The binder in this story covers a patch of strands and loops on Imm1, an immunity protein from Amycolatopsis mediterranei. It is a surface where aromatic and aliphatic side chains sit among polar ones, and the binder is a 114-residue nanobody, numbered sequentially rather than by an antibody scheme.

The target sequence: MVALDIWYRQAGPDNTHPEGATTTVDTVDELNNFIDEVLDETEGYAVPPMIQVAVSGDYNAPVLDVGLGPEYGFIQCLSADGGWSLGDAKCTGHVTYDYMAHAREIPANAEIPLEQVRVAMEQFLTTGTKPKAISWQQPADA

The starting nanobody: QVQLVESGGGLVQAEGSLRLSCLVSGDSFIGSPVGWYRQAPGKQREFVARIFNSYAIHYADSVRGRFTISKDNSKKTLYLQMGSLQPEDTAVYYCRLDGKKAYWGQGTQVTVSS

A model of the two together, with the target as the first chain:
Amino acid sequence: MVALDIWYRQAGPDNTHPEGATTTVDTVDELNNFIDEVLDETEGYAVPPMIQVAVSGDYNAPVLDVGLGPEYGFIQCLSADGGWSLGDAKCTGHVTYDYMAHAREIPANAEIPLEQVRVAMEQFLTTGTKPKAISWQQPADA
Amino acid sequence: QVQLVESGGGLVQAEGSLRLSCLVSGDSFIGSPVGWYRQAPGKQREFVARIFNSYAIHYADSVRGRFTISKDNSKKTLYLQMGSLQPEDTAVYYCRLDGKKAYWGQGTQVTVSS
């Protein structure tokens, strides 16, 4: 029911100006095709990418940070009702995702199966609100 | 902790220009959406502009074409170049960073005289 503005372009070793403007998707097929493109372009990378997602034209809606690994990813909601996705609560430590050639450390217990990331993102596209299809934890304090 | 300090506000005549700065201290600047909001007397705080990176920038319709948002990651500084200012732009301008939570600066006053 909304459109999503997504910034993707993963900086490579010699790319200081990420390719492409914000990609806008407004259908589930477009969203999933975008996710598939990111996964394909980053296949075999040691550090999986992160994208940022906003509701097009709604500047009070949540912004999501979304990790896209081949088996796992994560979601962090960056609004007042924010939080990390909750995966295996027994996992400790941190994992690294790549945002524009900058390391982004996330709690290891925030990683969820990639298919749950897809379901949550589809729900975000549908509602423009924090996805309810996954479990959420509170972010660790800085 | 994250702290935001705005500067560059002041009194300017209509059609004038100002450049606002927001210095971000702490460790969340790169990768965090950062933006400007403003609040005129008796009104709710409203969105002005937000930047994710050089290619992902959003503006309120009321400022599009007149204001330019940018940031310098090495200086951890967010900028707002305001041109063609009108009395309706008079407000306290706030810097916001969306990190582990929403962080706000104290604001800087912009007053545009007719």

Every structure and every effect on binding described here comes from computation, and none has been measured. Each mutant is built on the best design so far, called the parent, and compared with it. Mutations are always in the binder.

Q: What does Tyr55→Arg do in CDR2?

A: It is predicted to diminish binding. The tyrosine rests against the target's Pro18, a natural partner for an aromatic ring. With arginine the binder has no reliable modelled position, so the new contacts are unknown.

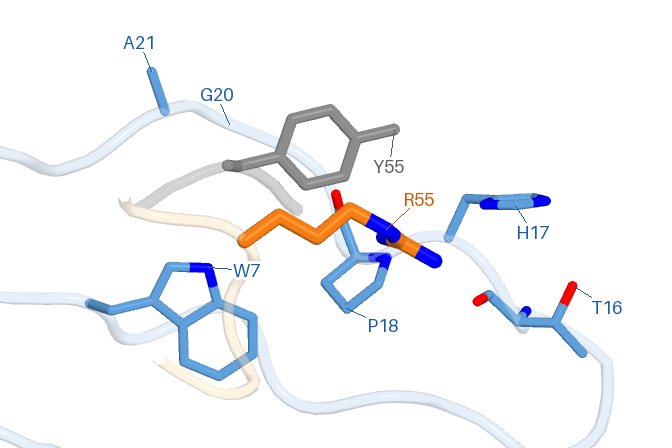
Tyr55→Arg overlaid on the parent's pose near the target's Trp7 and Pro18, with the old side chain gray, the new one orange and target residues blue. Here and below, any dashes link polar atoms that lie close in one sampled model; a bond that most other predictions lack is treated as absent in the text.

Q: How about Asn53→Tyr + Lys100→Arg, in CDR2 and CDR3?

A: The pair is expected to hurt. In the parent, Asn53 lies against the target's Met100, while Lys100 only grazes the target's Gln76 and Ala140. The mutant cannot be placed with confidence, and neither mutation can be singled out.

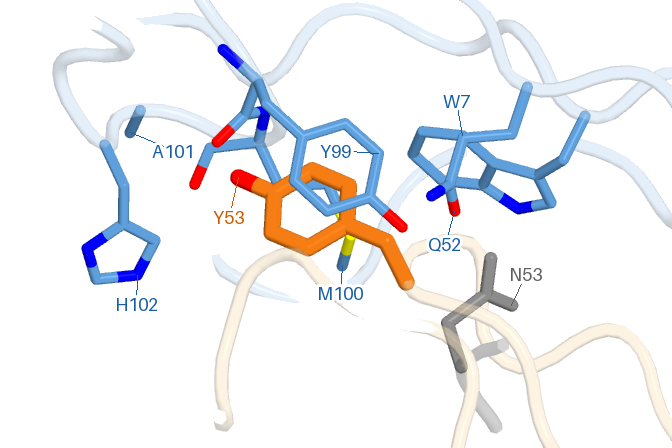
Asn53→Tyr overlaid on the parent's pose, near the target's Gln52, Tyr99 and Met100.

Q: What happens with Asn53→Val?

A: Computed binding goes down. A small hydrophobic residue looks like a reasonable neighbor for the target's Met100, but no dependable pose emerges to show how they would meet.

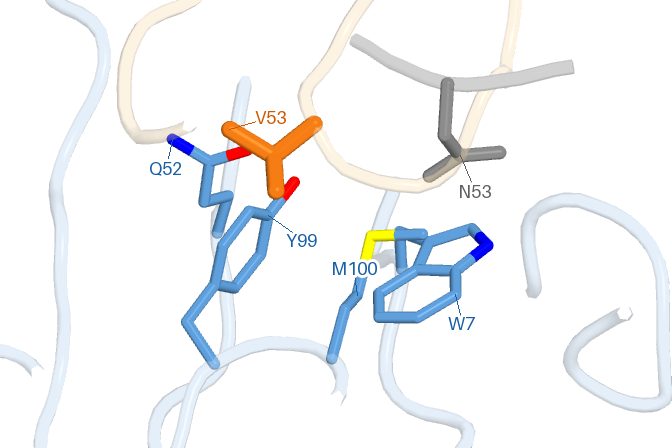
Asn53→Val on the parent's pose, with the target's Gln52 and Met100.

Q: And Asn53→Leu + Tyr59→Phe, both in CDR2?

A: This mutant is predicted to bind worse. Leucine replaces the amide beside the target's Met100 with a hydrocarbon of similar size, and the binder's Tyr59, which has no consistent target contact, loses its hydroxyl. The pose is too uncertain to separate their effects.

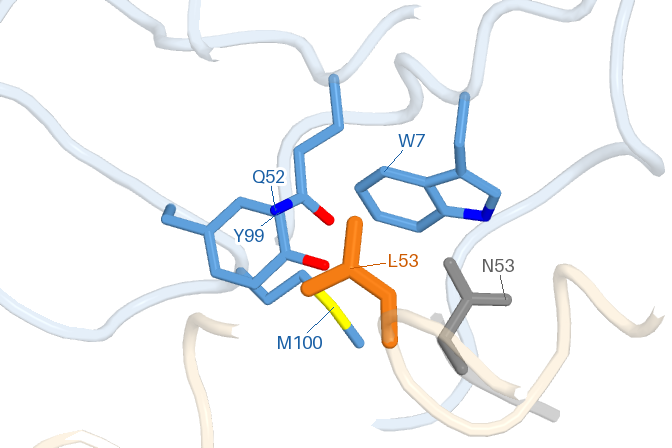
Asn53→Leu superimposed on the parent's pose, beside the target's Tyr99 and Met100.

Q: What comes of Asn53→Met?

A: It is expected to hurt. Even a flexible side chain next to the target's Met100 leaves the pose unresolved. Tyrosine, valine, leucine and methionine all lack asparagine's amide, so that small polar group may matter here.

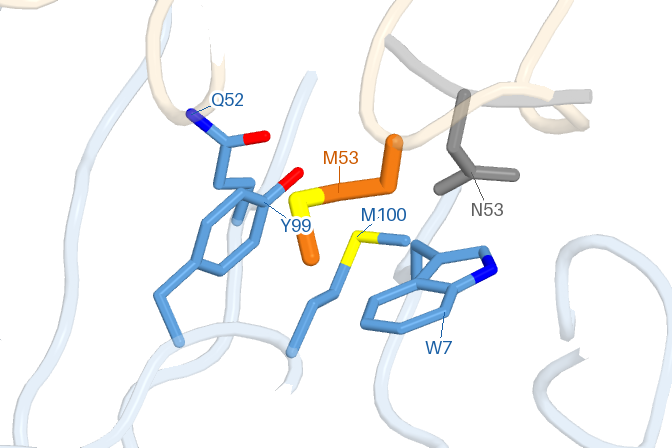
Asn53→Met overlaid on the parent's pose, near the target's Trp7, Gln52 and Met100.

Q: What about Ile30→Pro in CDR1?

A: Computed binding drops. Isoleucine leans on the target's His102. Proline is shorter and restricts the backbone, either of which could disturb the loop, but there is no trustworthy pose to check.

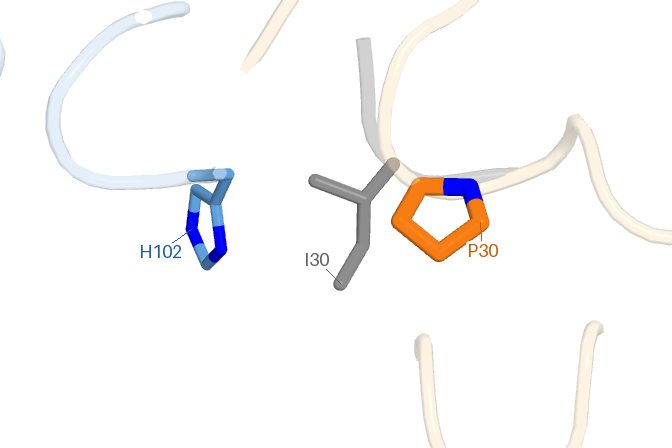
Ile30→Pro with the target's His102.

Q: How does Phe52→Tyr + Lys100→Asn fare?

A: It is predicted to bind better, and becomes the parent. In CDR2, Phe52 sits on the target's Gln52 and Val63, whereas tyrosine meets Trp7 and Ala54. Asn100, like the lysine before it, touches the target only lightly, now at Gln76, Ser79, Gly82 and Gly83.

Elsewhere, the binder's Pro33 picks up the target's Val63, Arg50 hydrogen-bonds to the backbone of the target's Tyr59, and the backbone of Asn53 bonds to the target's Gln52. The predicted gain belongs to both mutations jointly.

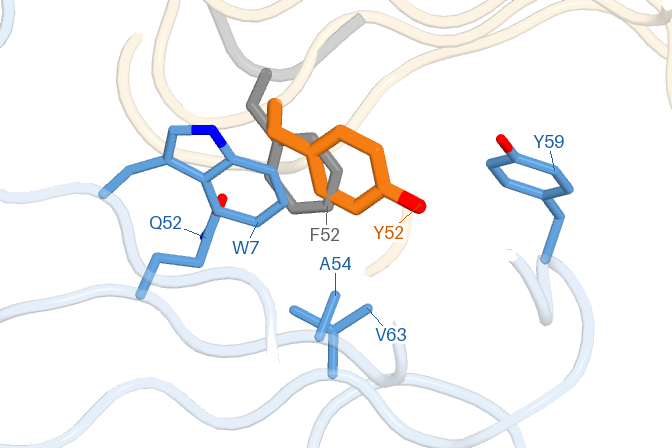
Phe52→Tyr among the target's Trp7, Gln52, Ala54 and Val63.

Q: What is the effect of Ala102→Arg in CDR3?

A: It is predicted to boost binding greatly, and this mutant takes over as parent. Alanine simply rests on the target's Ser79. Arginine hydrogen-bonds to the backbone of the target's Asn60, pairs its own backbone with that of Ser79, and lies against Ala80. Its length and hydrogen-bond donors seem to let it bridge two target loops.

The binder's Arg96 also replaces Arg50 in bonding to the target's Tyr59 backbone, and Tyr52 settles on the target's Gln52 and Val63. The backbones of Gly31 and Asn53 give up their bonds to that glutamine.

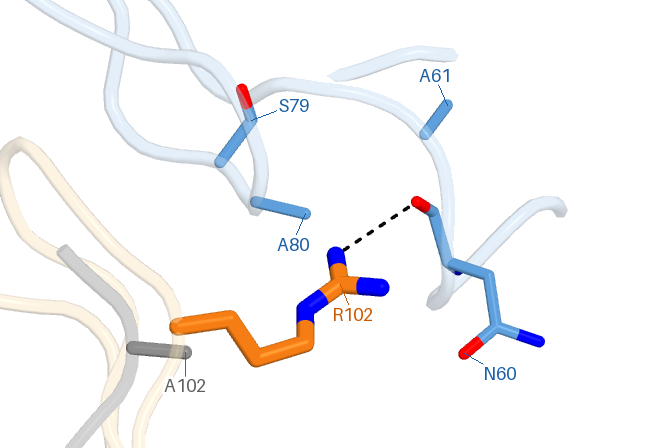
Ala102→Arg with the target's Asn60, Ala61, Ser79 and Ala80.

Q: What does Ser54→Arg do in CDR2?

A: Computed binding stays about the same, and the parent is kept. Neither serine nor arginine holds a lasting contact with the target, so the added charge apparently has little to work with.

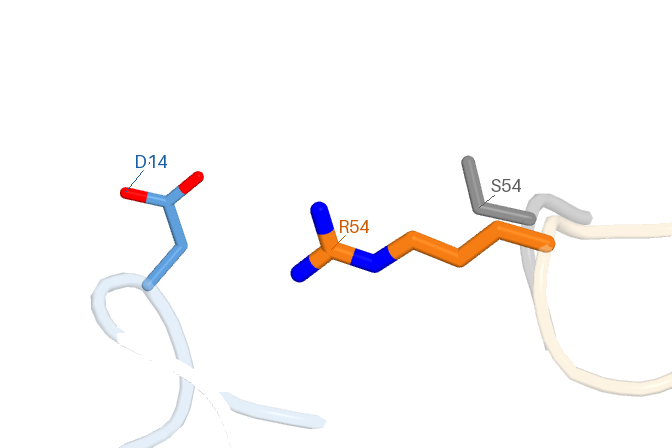
Ser54→Arg and the target's Asp14.

Q: And Gly99→Ala in CDR3?

A: It is expected to make little difference, so glycine stays. Both residues form a backbone-to-backbone hydrogen bond with the target's Ser79, which needs no particular side chain. The binder's Tyr55 gains a backbone bond to the target's Trp7, while Asp98 loses contact with the target's Leu78.

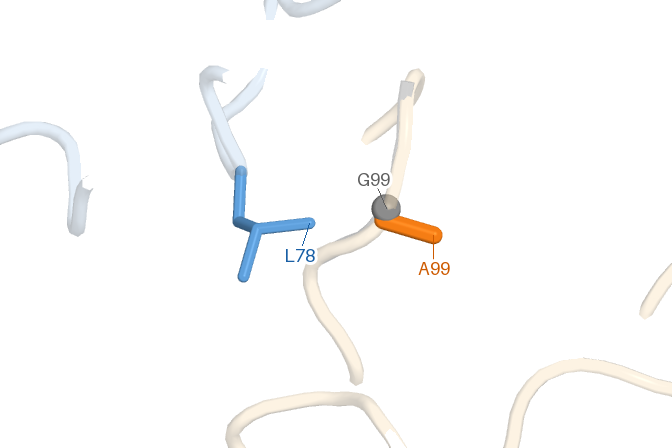
Gly99→Ala beside the target's Leu78.

Q: Where does Tyr52→Glu lead?

A: Computed binding falls sharply. Tyrosine sits firmly on the target's Gln52 and Val63, while glutamate only brushes those two, Ala54 and Tyr59. A carboxylate is probably ill suited to such a largely nonpolar spot. New contacts from the binder's Gly31, Asn53 and His58 do not compensate, and Asp98 slips off the target's Ser79.

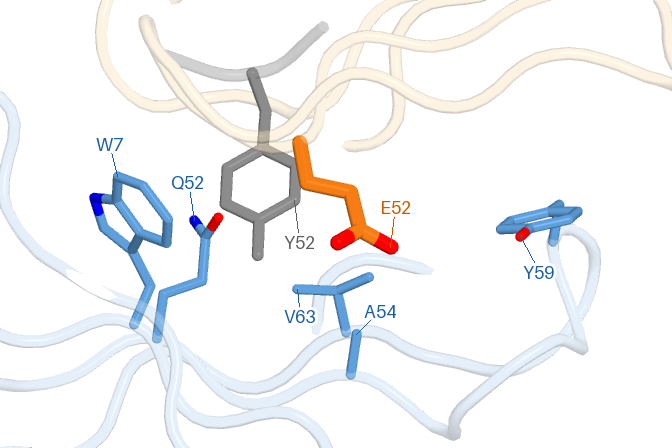
Tyr52→Glu near the target's Trp7, Gln52, Ala54, Tyr59 and Val63.

Q: What about Tyr52→Leu + Arg102→Ala?

A: The mutant is predicted to bind much worse. Leucine keeps the contacts with the target's Gln52 and Val63 and adds Trp7. Alanine still touches the target's Ala80, but the hydrogen bonds to Asn60 and Ser79 vanish, as do those from the binder's Arg96 to the target's Tyr59 and Asn60.

Undoing Ala102→Arg could explain the decline by itself, so this says little against leucine.

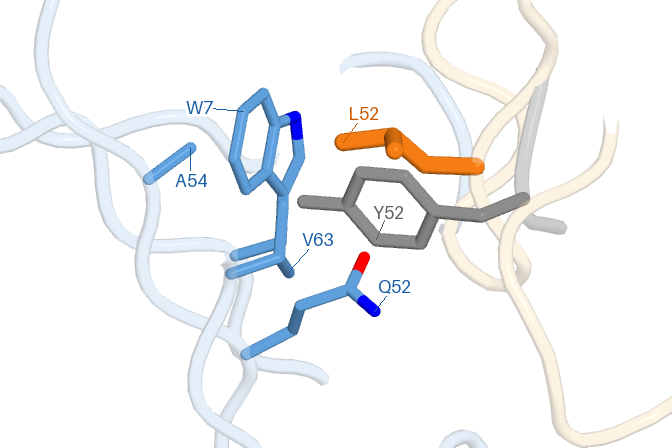
Tyr52→Leu with the target's Trp7, Gln52, Ala54 and Val63.

Q: How does Arg50→Lys + Arg102→Ile turn out?

A: It is expected to hurt badly. At position 50 in CDR2, both side chains merely skim the target around Tyr59 and Val63. Ile102 fits against the target's Ser79 and Ala80 but makes neither of arginine's hydrogen bonds. The binder's Arg96 also loses the target's Tyr59 backbone, and Asp98 leaves Leu78 and Ser79 of the target. Losing Arg102 is the likelier cause, though the lysine may contribute.

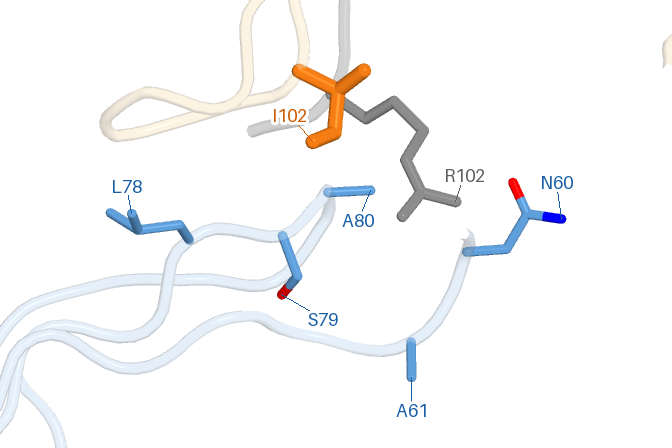
Arg102→Ile near the target's Asn60, Leu78, Ser79 and Ala80.

Q: What happens with Tyr52→Ile?

A: Computed binding goes up substantially, making this the new parent. Where tyrosine lies on the target's Gln52 and Val63, isoleucine nestles against Trp7 and Val63, two hydrophobic partners. The binder's Gly31 recovers its backbone bond to the target's Gln52, and Asn53 rests on the target's Met100. A compact, branched side chain may suit this spot while leaving its neighbors room to engage.

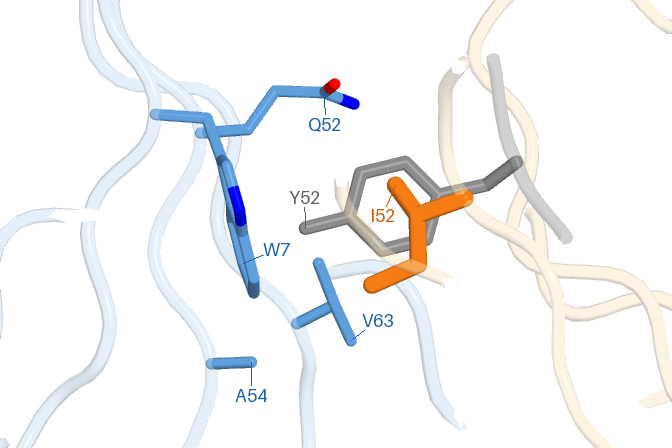
Tyr52→Ile among the target's Trp7, Gln52, Ala54 and Val63.

Q: What comes of Arg50→Ile + Arg96→Lys?

A: Together they are predicted to diminish binding severely. Isoleucine keeps position 50 against the target's Tyr59. In CDR3, lysine preserves the bond to that tyrosine's backbone but drops the one to the target's Asn60, perhaps because it has fewer donors than arginine.

The binder's Tyr37 and His58 form new hydrogen bonds, but Gly31, Asn53 and His58 lose their respective contacts with the target's Gln52, Met100 and Trp7. Either mutation could be responsible.

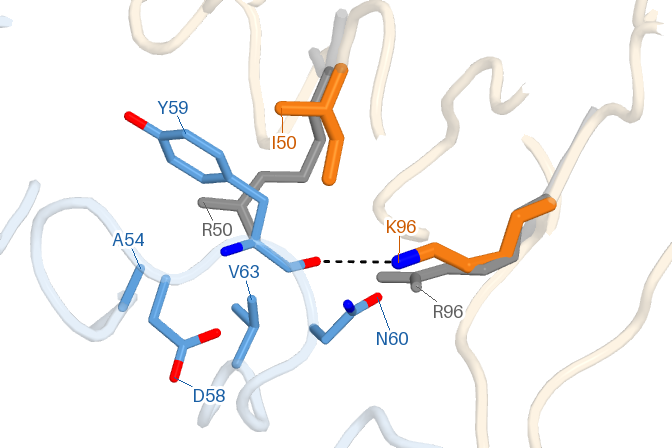
Arg50→Ile + Arg96→Lys near the target's Asp58, Tyr59, Asn60 and Val63.

Q: How about Pro33→Ala + Asn53→Ser?

A: This mutant is predicted to bind worse. In CDR1, the proline ring covers the target's Val63 and Leu78, whereas alanine hardly reaches Leu78. Asn53 hydrogen-bonds to the target's Gln52 and touches Met100, while serine bonds to Asp65 instead. The binder's Gly31, Arg50 and Ile52 lose contacts too. Both smaller side chains may loosen the fit, in unknown shares.

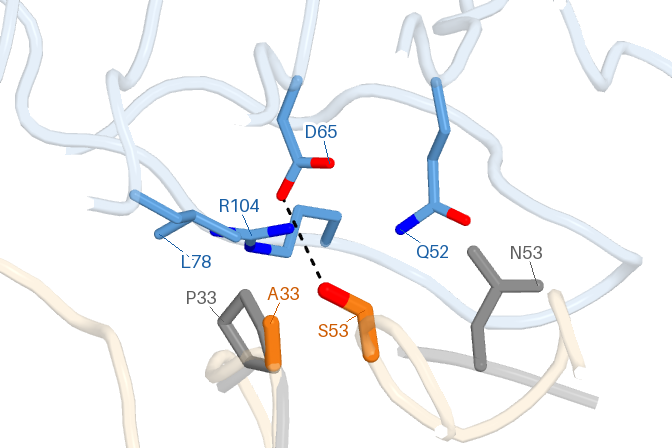
Pro33→Ala + Asn53→Ser, with the parent overlaid on the mutant's pose, near the target's Gln52, Asp65 and Leu78.

Q: What does Tyr55→Arg + Arg96→Leu do?

A: Computed binding goes down. In this parent, Tyr55 lies on the target's Gln10 and Ala21 and bonds through its backbone to Trp7, while arginine moves over to Glu19 and Gly20. Leu96 has no stable contact, forfeiting the hydrogen bonds to the target's Tyr59 and Asn60. The binder's Tyr37 picks up that asparagine, but Arg102 lets go of it. Tyr55→Arg was also predicted to hurt the starting design, so both mutations may play a part.

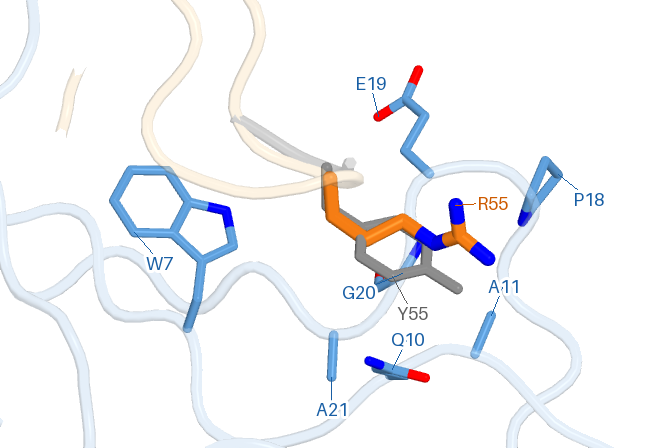
Tyr55→Arg near the target's Trp7, Gln10, Glu19, Gly20 and Ala21.

The best design overall differs from the start by Phe52→Ile + Lys100→Asn + Ala102→Arg. It is predicted to bind much better, and its modelled interface is a confident one.

Its sequence: QVQLVESGGGLVQAEGSLRLSCLVSGDSFIGSPVGWYRQAPGKQREFVARIINSYAIHYADSVRGRFTISKDNSKKTLYLQMGSLQPEDTAVYYCRLDGNKRYWGQGTQVTVSS

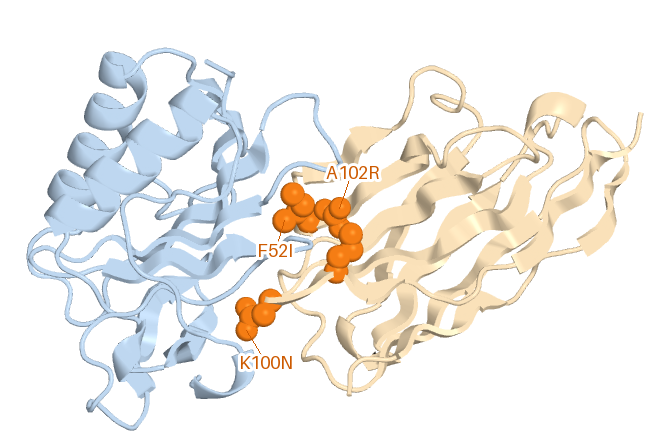
The final complex, with the target pale blue, the binder pale orange and the side chains that differ from the start as orange spheres.

So what does Imm1 want from a binder? The predictions favor a compact hydrophobic side chain at binder position 52, with isoleucine against the target's Trp7 and Val63. They also favor arginine at 102, reaching the target's Asn60 backbone while pairing with Ser79. These two have the clearest support, each from a single mutation.

With less certainty, they favor keeping the binder's Arg96 as a donor to the target's Tyr59 and Asn60, Asn53 as a small amide by the target's Gln52 and Met100, Pro33 over the target's Val63 and Leu78, and an aromatic Tyr55. The binder's Phe47, Arg50 and His58 gather around the target's Tyr59. Asn100, never tested alone, ends up hydrogen-bonding to the target's Gln76 and Gly82.

Binder positions 54 and 99 tolerate the changes tried, with no predicted gain. The predictions argue against a negative charge at 52, hydrophobic replacements at 53, proline at 30, arginine at 55, and trading away the hydrogen bonds of Arg96 or Arg102.